User: An arginine on a loop of my target, a Rieske 2Fe-2S domain-containing protein from Bacillaceae, sits against two helices of a 93-residue minibinder. How does the interface fit together around it?

Target: MNEMGGKLMEKHVLCDKEKLEIGDKEIFQVGRISIVLIRTEDGFHAMRNVCPHQGGPLGKGALQGAALPSDVGEYCYDKKRDVLYCPWHHWDFDVKNGCSIRNPESVKVKTYKVSVEEESVVLYK

Starting binder: GPVLPVGIQYRLERALAQEAIESASREEPEVPALPYARDDARELARLSDADILEIVSDGLDDFEFPGADVSGISERRFRRIARRFREVVRALQ

Modelled complex:
């Protein structure tokens, strides 16, 4: 009734927000979809737990940050990008938007909206 | 309905969603033969029509199909895809 040209989103409670510390990730089954929930300094992010390359279990890979040195020359500061890499062939994906770091124009990993509601991490899909 | 292995679920969603888009120009849907083992065929045979429609819908939501108009896919199209999928699975057994 109130959606415009789209599917009605459903609310899924995943866990207590305290279950994950910054840098943690955990795999959840939401209906038929396996999802990895990731906590970074920026909050919570959710990605499909499947690498689009060959179907590898993306959520079993490492979560890593990247430091980007400044070009201004006075000093470097870290511009953290949180990336999750597939453990099979080491494809890297930005956790915020699902884009491949090496090939940003290639197939993306699906991401999902998450928010903290009443001390719980909630996913919408 | 049964929970499928992640890789199989992913490929099935992609294939069925793609067919939902492409079959608009065809009389009958073409559901490709997927690389299933016989044990996978048994689990796939347990999917209901509702399960299959959910898989198609999830695929349309979860994958990007550049240049495709996904808003015009009819319920009749979904039902024909579900029927064809069951035929393909039955042939694997």
């Amino acid at each position: 009734m109130n959606e415009m040209g789209g599917k009605l989103m459903e609310k899924h409670v995943l866990c207590d927000k305290e279950k994950l510390e910054i840098g943690d990730k955990e795999i959840f089954q939401v209906g038929r979809i396996s999802i990895v929930l990731i906590r970074t300094e920026d909050g919570f992010h959710a990605m499909r737990n499947v690498c689009p390359h060959q179907g590898g279990p993306l959520g079993k890979g490492a979560l890593q940050g990247a430091a980007l040195p400044s070009d201004v020359g006075e000093y470097c500061y870290d511009k953290k990008r949180d990336v999750l890499y597939c453990p099979w062939h080491h494809w890297d994906f930005d956790v915020k938007n699902g884009c491949s770091i090496r090939n940003p124009e290639s197939v993306k990993v699906k991401t999902y909206k998450v928010s903290v509601e009443e001390e719980s991490v909630v996913l919408y899909k | 309905g049964p929970v499928l292995p992640v890789g199989i679920q992913y490929r099935l969603e992609r294939a069925l969603a793609q067919e939902a888009i492409e079959s608009a120009s065809r009389e009958e849907p073409e559901v490709p033969a997927l690389p299933y083992a016989r044990d996978d065929a048994r689990e796939l045979a347990r999917l209901s029509d509702a399960d299959i429609l959910e898989i198609v819908s999830d695929g349309l939501d979860d994958f990007e199909f550049p240049g495709a108009d996904v808003s015009g896919i009819s319920e009749r199209r979904f039902r024909r895809i579900a029927r064809r999928f069951r035929e393909v699975v039955r042939a694997l057994q």

Expert: The structures and the changes in binding discussed here are all computed predictions, with no laboratory measurement behind them. That arginine is target Arg32. Binder Gln9 and Ile55 rest against it, Asp51 and Glu54 form salt bridges with it, and the backbone of Pro2 hydrogen-bonds to it.

On the binder's first helix, Val6 and Tyr10 cover target Val50, Tyr10 also meets target Pro52, and Glu13 pairs with target Arg48. Along the third helix, binder Asp58, Asp61, Asp62 and Glu64 pair with target Lys125, Lys7, Arg48 and Lys108, respectively. Each binder variant is compared with the current lead, initially this design.

User: What does Y10R do?

Expert: Y10R reduces predicted binding. The binder's tyrosine ring lies against target Val50 and Pro52, whereas the arginine variant cannot be placed reliably on the target. A flexible, charged side chain is probably a poor replacement for a ring on this nonpolar patch.

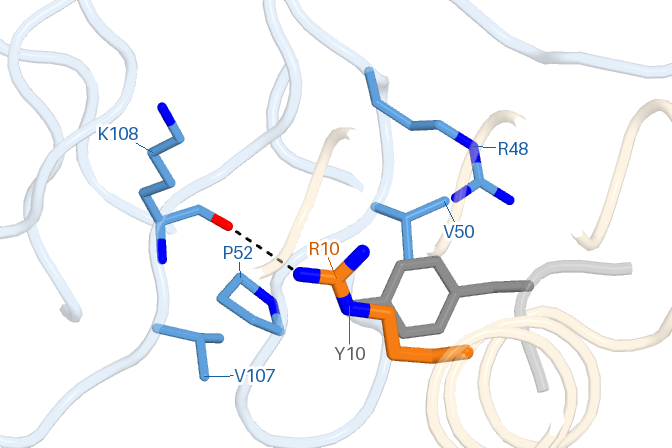
Y10R, with the old side chain in gray, the new one in orange, and target residues including Arg48, Val50 and Pro52 in blue. These views use one predicted model apiece and draw its polar contacts as dashes; the description keeps to bonds found in a majority of the models.

User: And the opposite charge, Y10D?

Expert: Predicted binding is reduced with Y10D too, so the starting design remains the current lead. No dependable bound arrangement emerges. Aspartate is short and costly to strip of water, and since both charges fare badly, losing the ring's cover of target Val50 and Pro52 is a plausible common cause.

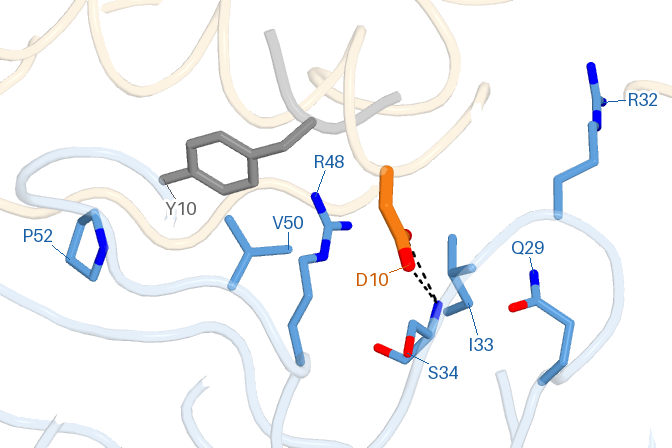
Y10D, shown with target Arg32, Arg48, Val50 and Pro52.

User: How does P66Q fare, in the third helix?

Expert: P66Q improves predicted binding, and this variant becomes the current lead. The proline has no consistent partner, while the glutamine lies against target Lys108 and hydrogen-bonds to its backbone. Next door, binder Phe65 settles onto target Lys108, Val109 and Lys110, although binder Asp62 loses its salt bridge to target Arg48 and its hydrogen bond to target Tyr112. The gain may come from the new amide, from relieving proline's constraint on the helix, or both.

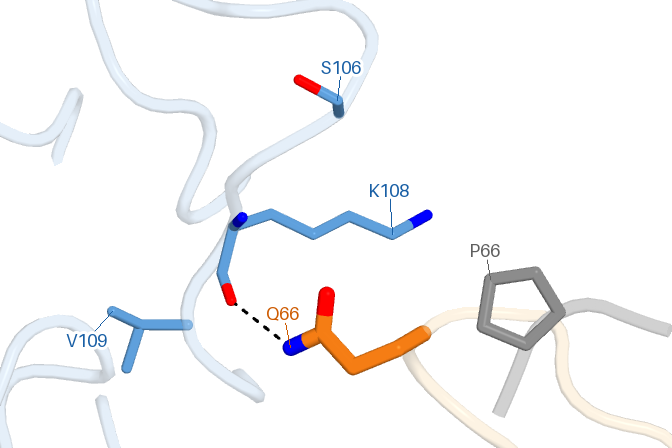
P66Q beside target Ser106, Lys108 and Val109.

User: What about A33N?

Expert: With A33N, predicted binding is essentially unchanged, and the substitution is not kept. Neither alanine nor asparagine at this binder loop position makes lasting contact with the target, which fits the lack of effect.

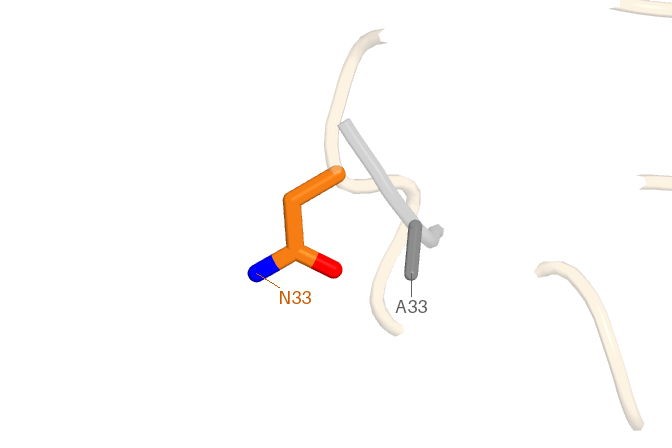
A33N, with no target residue near enough to draw.

User: What happens with a different ring, Y10H?

Expert: Y10H greatly reduces predicted binding. In the current lead, binder Tyr10 touches target Val50 and Gly55; with histidine, the binder has no trustworthy placement. Histidine is smaller and more polar, so aromatic character alone seems insufficient. Taken with arginine and aspartate, it suggests that this patch prefers tyrosine's broad, mostly nonpolar face.

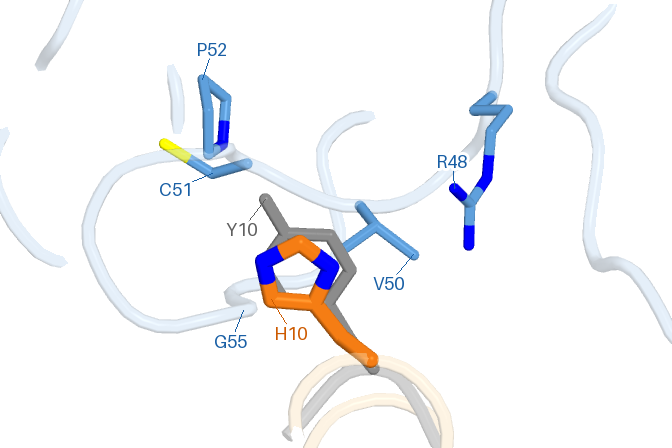
Y10H among target residues including Val50, Pro52 and Gly55.

User: And F65Q?

Expert: Predicted binding is sharply reduced by F65Q. Binder Phe65 lies across target Lys108, Val109 and Lys110, where the lysines' hydrocarbon stems can offer nonpolar surface. The glutamine variant yields no reliable complex, perhaps because a polar amide cannot replace that packing.

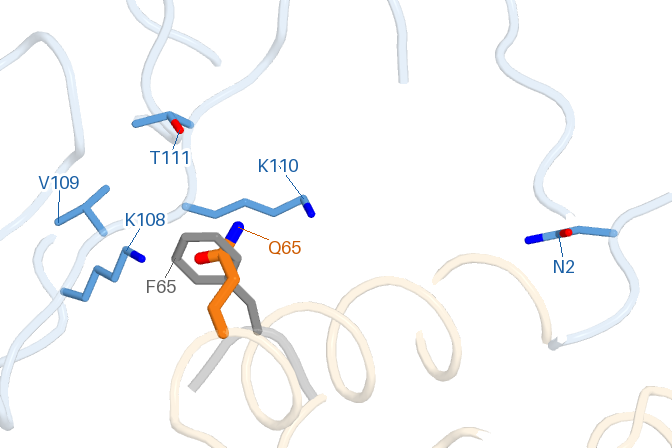
F65Q, shown with target Lys108, Val109, Lys110 and Thr111.

User: What does lengthening an acid with D62E do?

Expert: D62E leaves predicted binding about the same. Binder Asp62, in the third helix, only grazes target Arg48 and Lys110, and the longer glutamate reaches Arg48 to form a salt bridge. The costs of desolvating and ordering the side chain may offset that attraction. The current lead keeps aspartate.

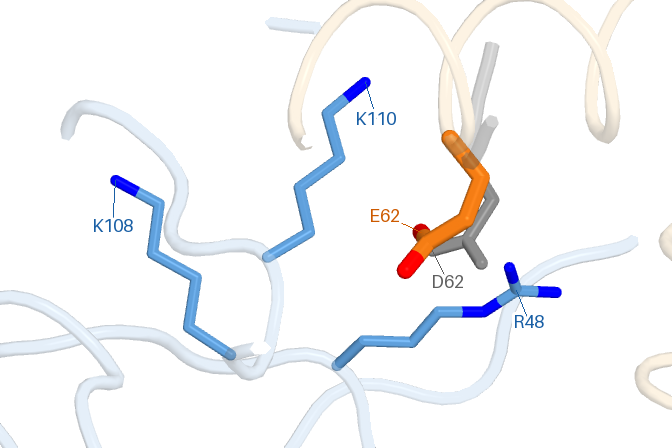
D62E near target Arg48, Lys108 and Lys110.

User: How about F65W?

Expert: F65W strongly reduces predicted binding. Phenylalanine's fit against target Lys108, Val109 and Lys110 gives way to a complex too uncertain to interpret. Tryptophan is aromatic but bulkier, so together with the glutamine result this points to a need for the right size and shape as well as a nonpolar surface.

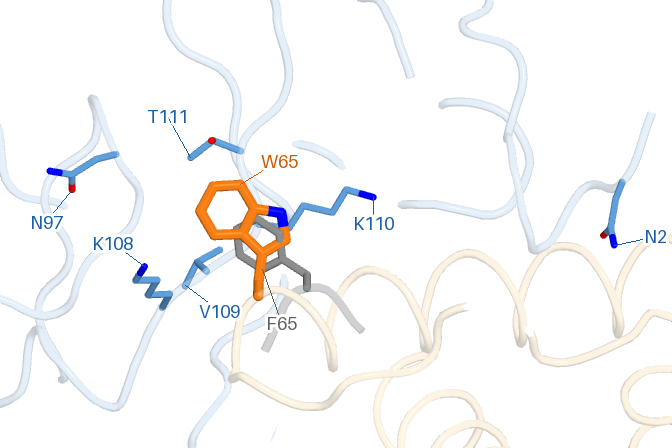
F65W with target residues including Asn97, Lys108, Val109 and Lys110.

User: What comes of R11E, in the first helix?

Expert: Predicted binding is greatly reduced with R11E. Binder Arg11 has no persistent target contact in the current lead, and the glutamate variant has no dependable placement, so the contacts do not explain the result. Reversing the charge might disturb the binder's own helix or longer-range electrostatics.

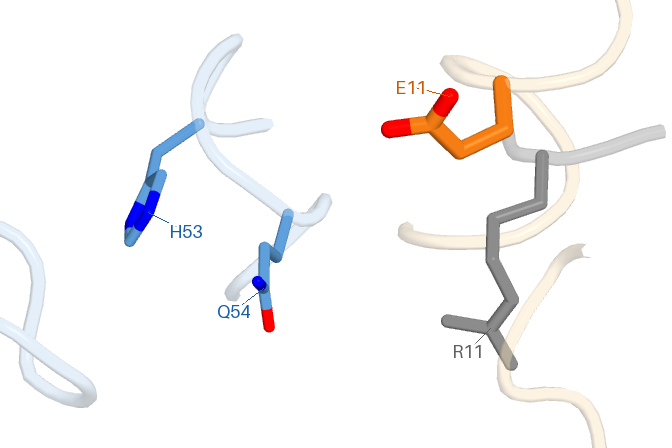
R11E beside target His53 and Gln54.

User: And D61W?

Expert: D61W reduces predicted binding. Binder Asp61, in the third helix, just brushes target Lys110, and tryptophan does lie against that lysine. However, the binder shifts: its Asp58 leaves target Ile33, and its Phe65 leaves target Val109 and Lys110. The large ring appears to win its contact at the expense of more useful ones.

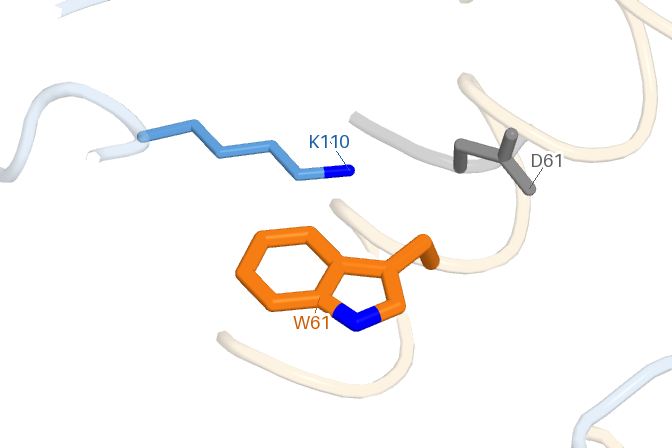
D61W next to target Lys110.

User: What does the shorter amide of Q66N do?

Expert: For Q66N, predicted binding is heavily reduced. Binder Gln66 rests on target Lys108 and hydrogen-bonds to its backbone, while the asparagine variant cannot be positioned with any certainty. Asparagine carries the same amide on a chain one carbon shorter, which suggests that reach matters here and that simply removing proline is not enough.

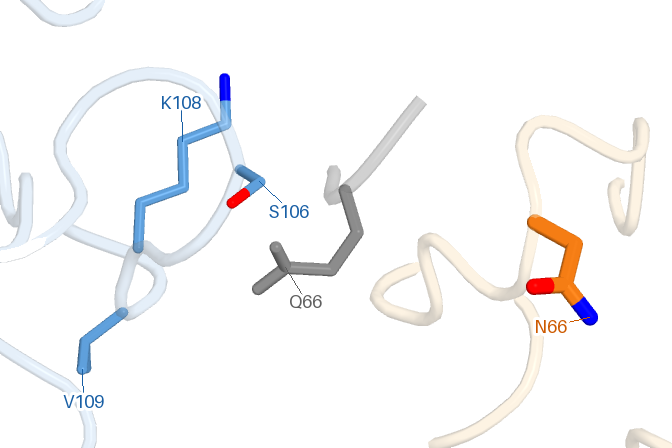
Q66N, shown with target Ser106, Lys108 and Val109.

User: How does V6Y turn out?

Expert: V6Y gives reduced predicted binding. Binder Val6 sits against target Val50, whereas tyrosine meets target Ser34, Gly56 and Pro57 instead. Those new contacts apparently do not make up for the compact fit of valine.

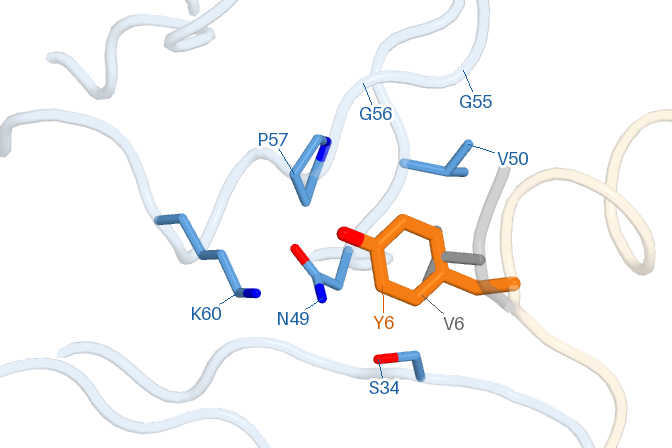
V6Y among target Ser34, Val50, Gly56 and Pro57.

User: What about E13R?

Expert: E13R reduces predicted binding by a wide margin. Binder Glu13 forms a salt bridge with target Arg48, and the variant has no credible bound arrangement. The likely reason is that the substitution removes that attraction and puts a positive charge beside a positive partner.

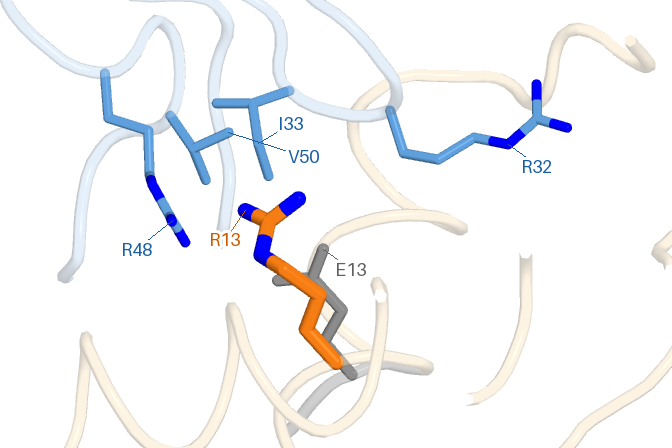
E13R with target Arg32, Ile33, Arg48 and Val50.

User: And D40Y, in the second helix?

Expert: Predicted binding is greatly improved by D40Y, which joins P66Q in the current lead. Neither the aspartate nor the tyrosine holds a contact with the target. Elsewhere, binder Gln66 gains packing against target Val107, while binder Asp51 loses its packing on target Arg32 and binder Glu54 loses its salt bridge to that arginine. These changes do not readily explain so large a gain; an effect on the binder's own fold is possible but unproven.

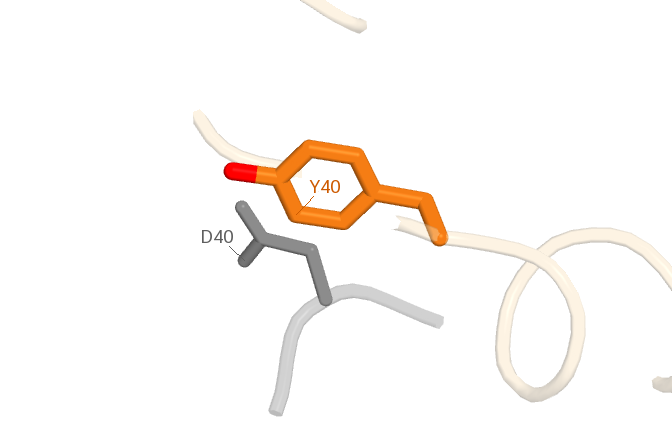
D40Y, with no target residue within drawing distance.

User: What does L4Y do?

Expert: L4Y leaves predicted binding much reduced. Binder Leu4, in the opening loop, lightly touches target Arg32, and tyrosine finds no regular partner. The binder shifts, bringing its Glu13 and Asp51 to target Arg32 and its Glu54 to target Lys125. Meanwhile binder Pro2, Asp58 and Glu64 lose their contacts with target Arg32, Ile33 and Lys7, respectively. The larger side chain seems to favor a poorer alignment despite the new salt bridges.

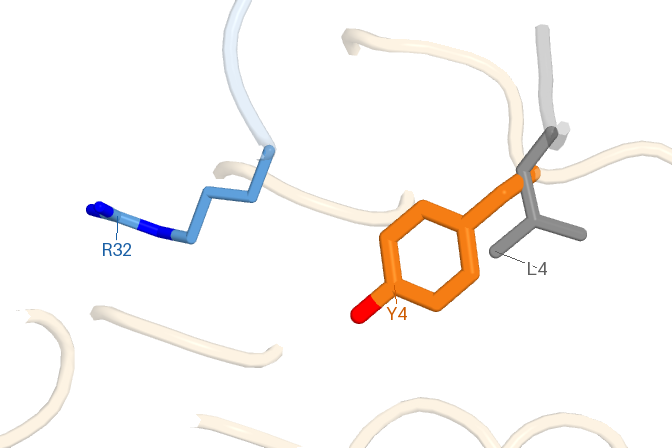
L4Y beside target Arg32.

User: And P2A, in the same loop?

Expert: P2A reduces predicted binding. The backbone of binder Pro2 hydrogen-bonds to target Arg32, and alanine keeps no stable contact. Since alanine has the same backbone carbonyl, proline's rigidity may be what holds that group in place.

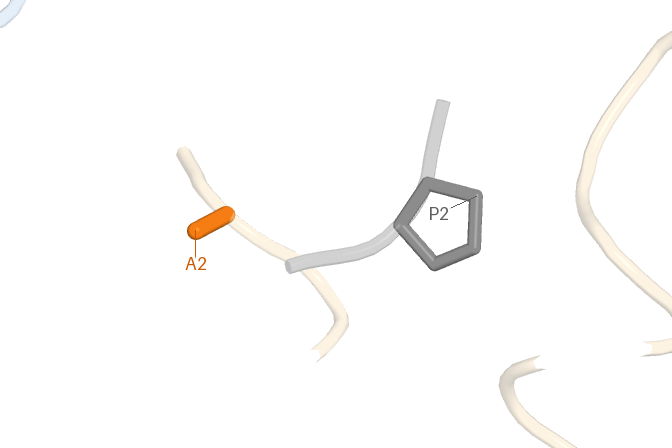
P2A, with no target residue close enough to appear.

User: Which design comes out best overall?

Expert: The one carrying P66Q and D40Y. Its predicted binding is greatly improved over the start, and its interface is modelled with confidence.

Final binder: GPVLPVGIQYRLERALAQEAIESASREEPEVPALPYARDYARELARLSDADILEIVSDGLDDFEFQGADVSGISERRFRRIARRFREVVRALQ

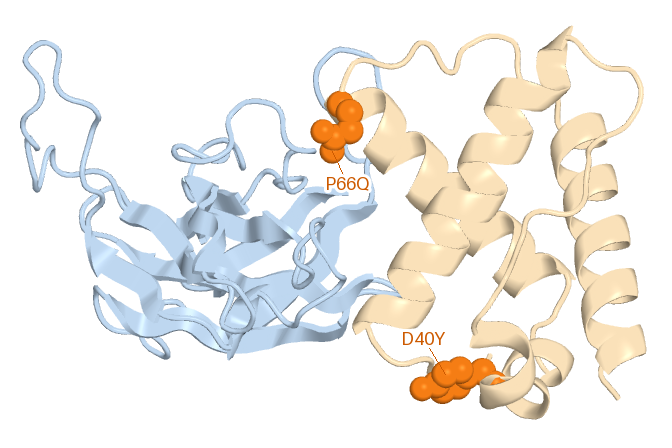
The final complex, with the target in pale blue, the binder in pale orange, and binder Tyr40 and Gln66 as orange spheres.

User: So what does this target want from a binder?

Expert: The predictions favor closely fitted packing alongside acids that meet the target's basic residues. On the first helix, that means binder Tyr10 over target Val50 and Pro52, Glu13 paired with target Arg48, and a compact valine at position 6. Binder Arg11 is preferred to glutamate, and in the final model it hydrogen-bonds to the backbone of target Gln54.

On the third helix, they favor binder Phe65 across target Lys108 to Lys110, and Gln66, long enough to reach the backbone of target Lys108. Binder Asp58 and Glu64 pair with target Lys125 and Lys7, while binder Gln9, Asp51, Glu54 and Ile55 surround target Arg32, though no variant tests these positions. Binder Pro2 is favored at that arginine, as is Tyr40 away from the interface.

The predictions argue against a charge or histidine at binder position 10, charge reversal at 11 or 13, glutamine or tryptophan at 65, a shorter amide at 66, and large rings at 4, 6 or 61, where new contacts come with the loss of existing ones.